The binder covers a largely helical surface of the target, a DUF91 domain-containing protein from Dyadobacter, where hydrophobic side chains lie among lysines and arginines, with strands and loops alongside. Nothing here rests on a binding measurement, and all structures and effects are predictions.

Target sequence: MSENCNPFDEAKFEICQEYADRRSIVSVKDERAKSEYIIDNTKRNLIVKLRVDNCLIKGSDKRKCDFLILDCSDKIAYFIELKGGDLGGATDQIISTVHMLAPRLKNFQFCCRIIQTQTNRTTQPKYIDKINSFLKEKHKINSQFKAANLIRIKSRQYTESI

Starting binder: QSKEEGLMRVQLIFEELLDHFMDNGATEKDLDFFTDHLFQYLKEGSPIVKQMLVDLFKKFGISEKEARKILKEMADFYNQ

The binder is a helical protein of 80 residues and carries every substitution; residues numbered above 80 belong to the target. Each candidate is made from and compared with the reference, the best design so far.

Owing to Gly6→Ala and Phe39→Ser, the complex is predicted to weaken, and no reliable binding mode emerges. Gly6 has no steady target contact, whereas Phe39, in the binder's second helix, rests against Lys130, Ile131 and Phe134. A small, polar serine probably covers that patch poorly, although the two substitutions are not separated.

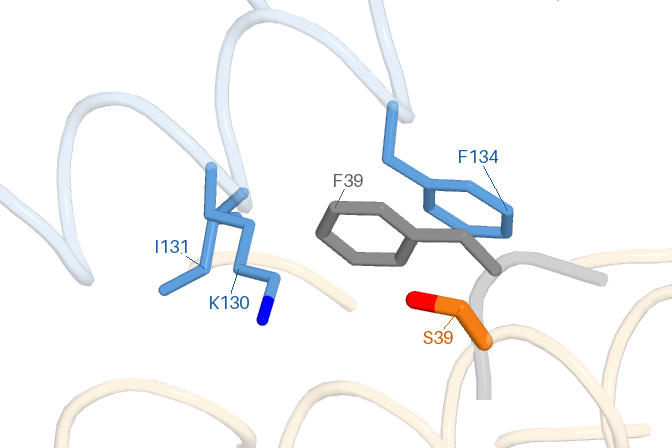
Phe39→Ser beside target Lys130, Ile131 and Phe134, with the old side chain gray, the new one orange and target residues blue. These views use one predicted model apiece and draw its polar contacts as dashes; only those that persist from model to model count as bonds in the text.

Against the target, the Leu12→Gly variant is predicted to outperform the reference, and it takes over that role. Leu12, in the first helix, lies against Leu87 and Thr91, while glycine only grazes Thr91 and Arg152. New contacts from binder Glu5 to Phe145, Leu7 to Leu135 and Arg9 to Asp92 suggest that the helix settles differently, which may offset the lost side chain.

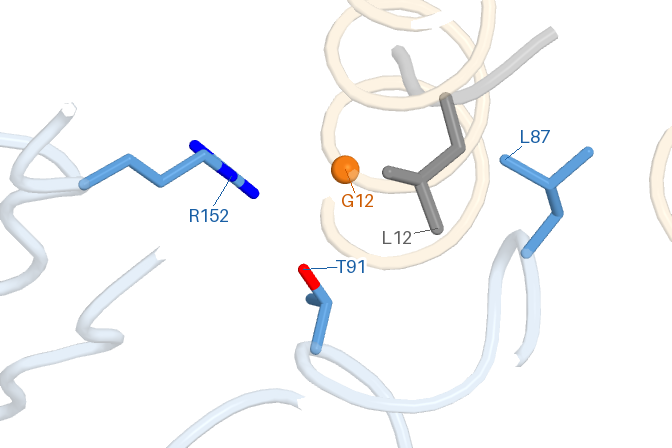
Leu12→Gly with target Leu87, Thr91 and Arg152.

The binder with Glu15→Asp, His20→Leu and Leu42→Glu is a weaker predicted hit than the reference, and its placement is uncertain. In the reference, Glu15 forms a salt bridge with Arg152, His20 touches Leu87, and Leu42 meets Phe134. Shortening the acid or putting a charge against an aromatic ring could each be costly.

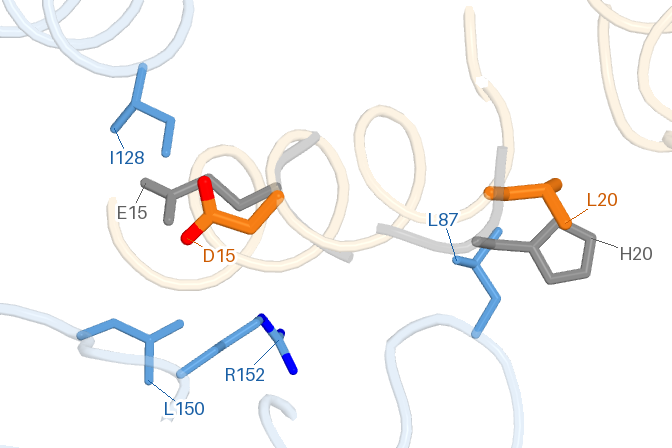
Glu15→Asp and His20→Leu near target Leu87, Ile128 and Arg152.

Following Glu4→Gln, Met8→Ala and Glu28→Arg, the target is expected to be bound far less well, with no dependable arrangement of the chains. Glu4 hydrogen-bonds to His139, Met8 reaches Ile95 and Phe145, and Glu28 pairs with Lys126. Alanine removes hydrophobic bulk and arginine brings like charges together, both plausible contributors.

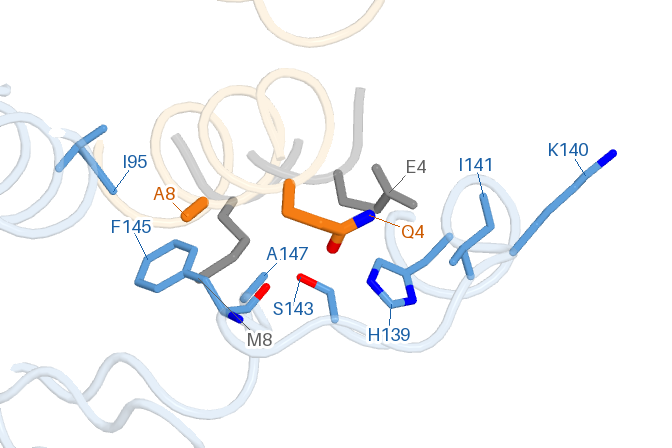
Glu4→Gln and Met8→Ala near target Ile95, His139 and Phe145.

With Phe39→Ile, the modelled complex holds about as well as before, and the reference is unchanged. Isoleucine meets the same Lys130, Ile131 and Phe134, suggesting that this patch accepts a sizeable hydrophobic group without requiring a ring.

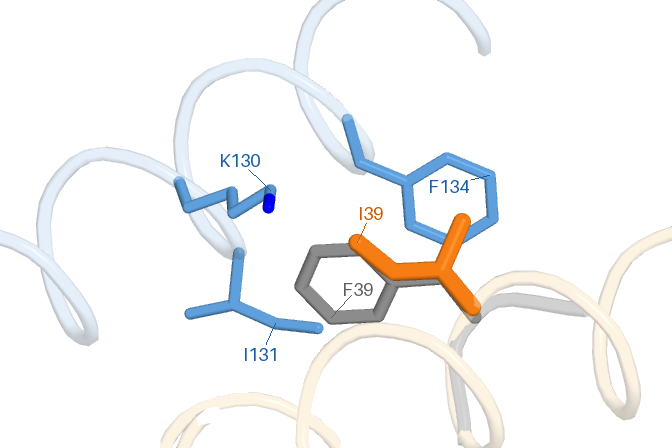
Phe39→Ile against target Lys130, Ile131 and Phe134.

The Glu15→Asp variant is predicted to perform worse against the target than the reference. Aspartate, one methylene shorter, keeps the Arg152 salt bridge but loses Ile128, and binder Arg9 gives up its hydrogen bond to Ser96. Retaining the charge appears insufficient in this setting.

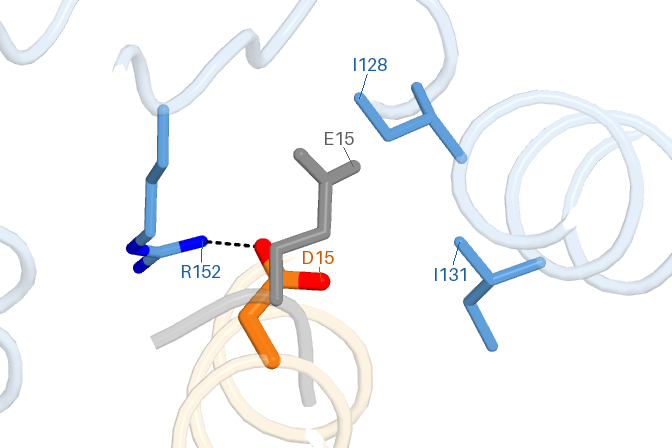
Glu15→Asp with target Ile128, Ile131 and Arg152.

The binder carrying Glu16→Gln, Leu17→Met and Leu18→Val is a much weaker hit by prediction and cannot be positioned reliably. Glu16 touches Lys83 and hydrogen-bonds to the Gly88 backbone, Leu17 skims Leu87, and Leu18 leans on Tyr127. Valine is shorter and less suited to a helix, so it may compromise the tyrosine contact.

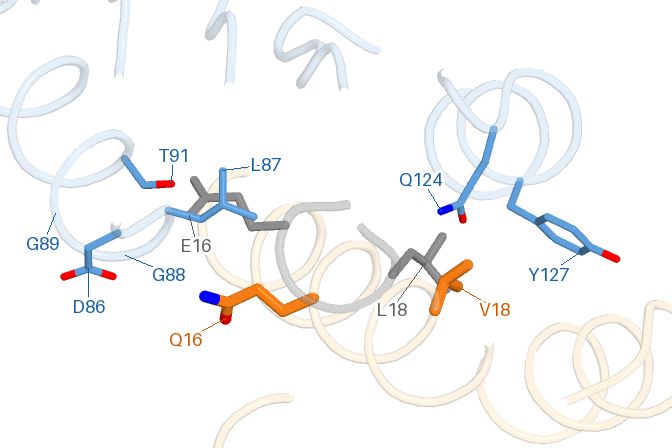
Glu16→Gln and Leu18→Val near target Leu87, Gly88 and Tyr127.

Following Asp23→His, Tyr78→Trp and Asn79→Tyr, computed binding falls far below that of the reference, leaving the geometry unresolved. Asp23 and Asn79 make only glancing contacts, but Tyr78, in the fourth helix, sits against Phe134, Leu135 and Lys138. Two enlarged neighbours might crowd this site.

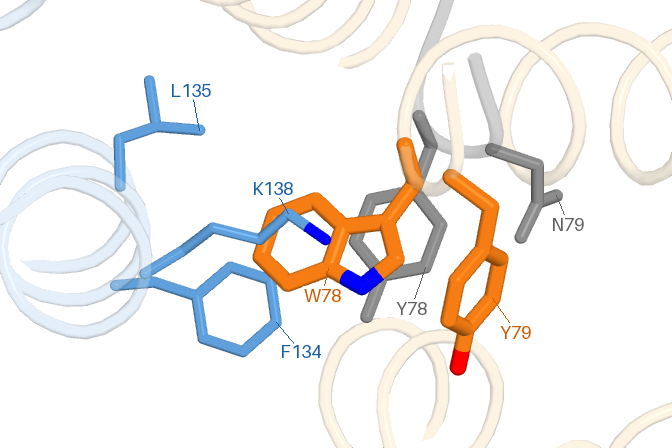
Tyr78→Trp and Asn79→Tyr beside target Phe134, Leu135 and Lys138.

Owing to Gly12→Ser, Glu28→Gln and Leu31→Pro, the complex is expected to weaken, and no convincing model of it results. Gly12 has little contact to lose, but glutamine cannot reproduce the salt bridge from Glu28 to Lys126. Proline may also distort the second helix where Leu31 meets Tyr127.

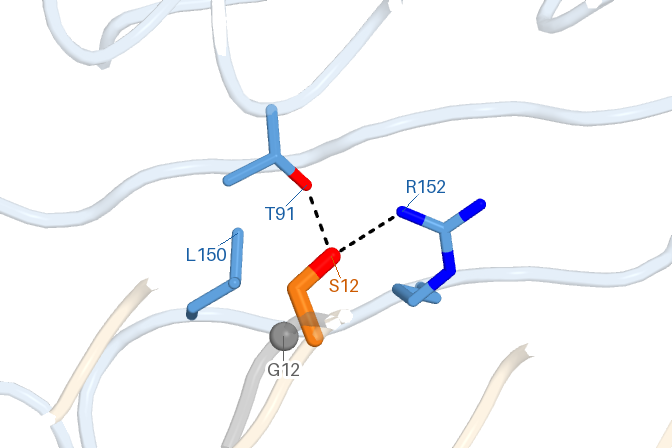
Gly12→Ser near target Thr91, Leu150 and Arg152.

Against the target, the variant with Glu4→Ser and Leu18→His performs far worse in prediction, without a well-defined binding position. Serine may be too short for the contacts of Glu4 with His139 and Ile141, while histidine puts a polar ring where leucine meets Tyr127. Either could account for the decline.

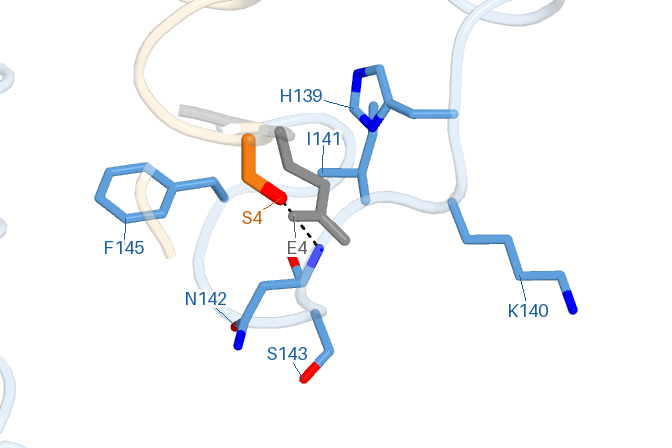
Glu4→Ser near target His139, Ile141 and Phe145.

The binder with Arg9→Lys, Glu15→Leu and Phe39→Ile is a weaker predicted hit than the reference. Lys9 preserves the Asp92 salt bridge but not the Ser96 hydrogen bond, and Leu15 touches Leu150 and Arg152 without offering a countercharge. Since Ile39 is tolerated alone and keeps its partners, these polar losses are the likelier cause.

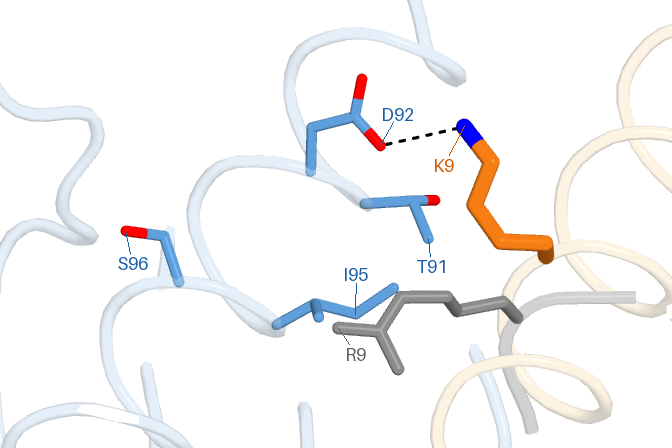
Arg9→Lys with target Thr91, Asp92, Ile95 and Ser96.

Following Met22→Trp and Tyr78→Glu, the target is expected to be bound better, and this candidate becomes the reference. Trp22 retains the backbone hydrogen bond to Arg121 and rests against that residue instead of Thr123. Glu78 exchanges contact with Phe134 and Leu135 for a Lys138 salt bridge and a His139 hydrogen bond. An acid plausibly suits this basic edge, though neither substitution is tested alone.

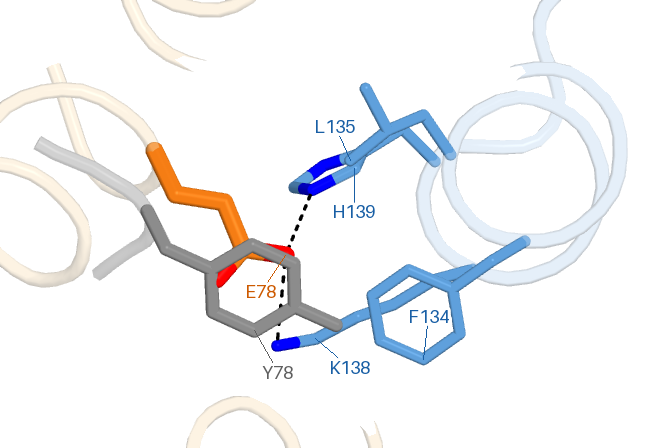
Tyr78→Glu with target Phe134, Leu135, Lys138 and His139.

Owing to Leu7→Ser, Gly12→Leu and Glu78→Tyr, the complex is predicted to weaken greatly, with no trustworthy placement. Leu7 nestles among His139, Ile141 and Phe145, which serine would struggle to cover. The other two substitutions restore starting residues, making Ser7 a reasonable suspect, although both also reverse changes from improved candidates.

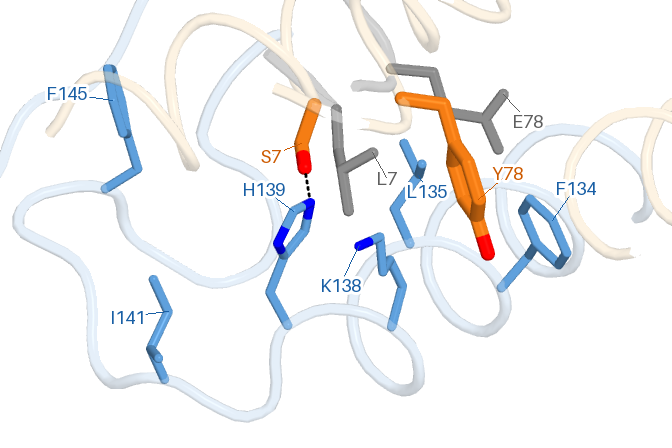
Glu78→Tyr and Leu7→Ser near target Phe134, Lys138, His139 and Phe145.

The variant combining Gln11→Lys, Gly12→Leu and Phe39→Ile is predicted to perform far worse than the reference, and its docking is indeterminate. Gln11 hydrogen-bonds to Asn132 beside the lightly contacting Gly12. Lengthening both might crowd the first helix against the target, but the contacts do not establish a cause.

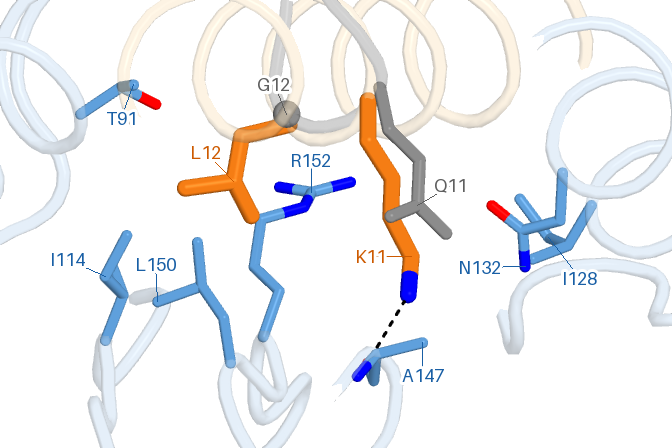
Gln11→Lys and Gly12→Leu near target Thr91, Asn132 and Leu150.

The binder with Gln11→Lys, Glu15→Asp and Glu78→Tyr is a far stronger predicted hit and becomes the reference. Lys11 keeps the Asn132 hydrogen bond, adds others to the Ala147 and Leu150 backbones, and lies along Ile131. Asp15 touches Arg152 without a salt bridge, while Tyr78 trades its predecessor's ion pair for renewed contact with Phe134 and Leu135. A lysine amine reaching backbone carbonyls is an attractive explanation, yet all three substitutions also occur in poorer candidates, so context evidently matters.

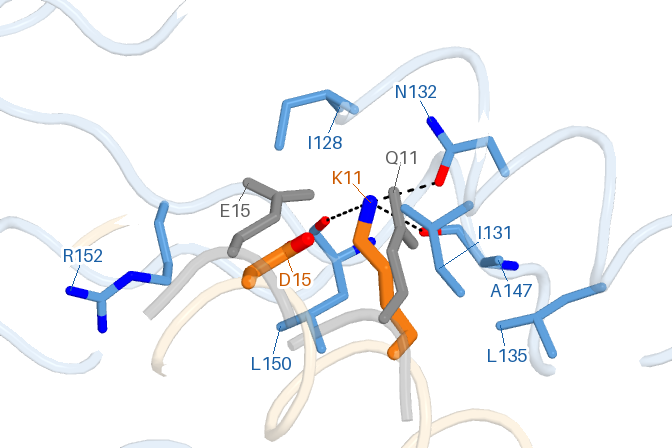
Gln11→Lys and Glu15→Asp with target Ile131, Asn132, Ala147, Leu150 and Arg152.

Following Glu4→Tyr, Gly12→Leu and Trp22→Met, computed binding improves on the reference, and all three are retained. Tyr4 gives up a salt bridge to Lys140, but its ring meets Phe110 and Phe145, and it hydrogen-bonds to the Gln144 backbone. Leu12 now contacts Leu87, Thr91, Ile114 and Leu150, while Met22 stays against Arg121 without tryptophan's hydrogen bonds. Broader hydrophobic coverage may explain the gain, and leucine's additional partners suggest that its value depends on how the helix sits.

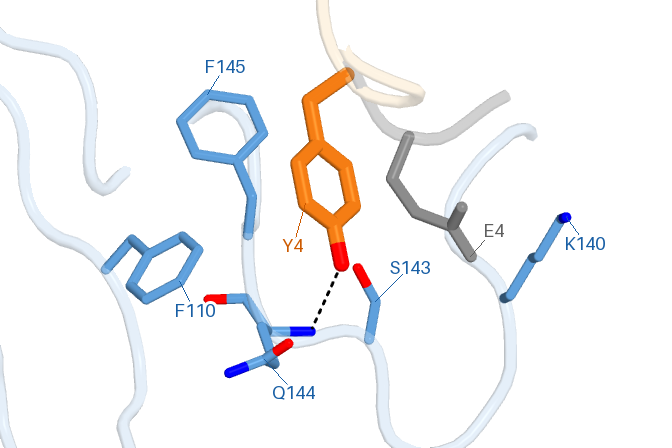
Glu4→Tyr with target Phe110, Lys140, Gln144 and Phe145.

This candidate is the best overall, with a confidently modelled interface and much better predicted binding than the start. Because positions 12, 22 and 78 revert, it differs only by Glu4→Tyr, Gln11→Lys and Glu15→Asp.

Final binder: QSKYEGLMRVKLIFDELLDHFMDNGATEKDLDFFTDHLFQYLKEGSPIVKQMLVDLFKKFGISEKEARKILKEMADFYNQ

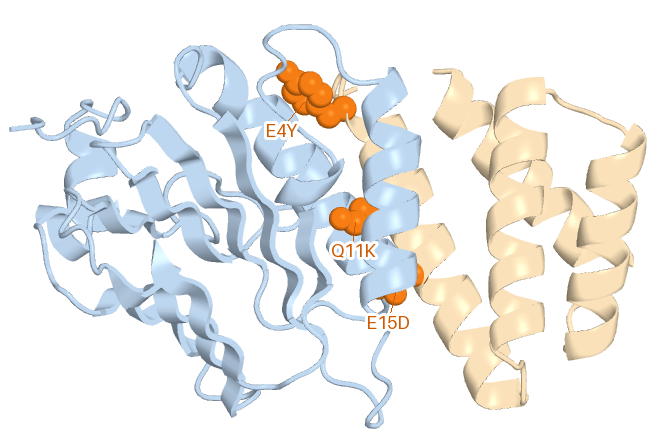
The final complex, with the target pale blue, the binder pale orange and side chains differing from the start as orange spheres.

The predictions favor a hydrophobic face on the binder's first helix, with Tyr4, Leu7 and Met8 around target Phe145, and Phe14 and Leu18 against Tyr127. Within that face, Lys11 supplies a long hydrogen-bond donor to Asn132 and nearby backbone. A sizeable hydrophobic residue at binder position 39, phenylalanine or isoleucine, covers Ile131 and Phe134. Position 12 can be glycine or leucine, and position 78 tyrosine or glutamate, depending on the surrounding sequence.

Around this core, the models favor complementary charges. Binder Arg9 pairs with Asp92, Asp15 and Asp19 with Arg152 and Lys154, Asp23 with Arg121, Glu28 and Asp32 with Lys126, and Asp36 with Lys130. They disfavor combinations that shrink or add polarity to the hydrophobic residues at positions 7, 8, 18, 39 and 42, remove the acid at 15 or 28, or put proline in the second helix. These cautions come from grouped substitutions, so each individual contribution remains an inference.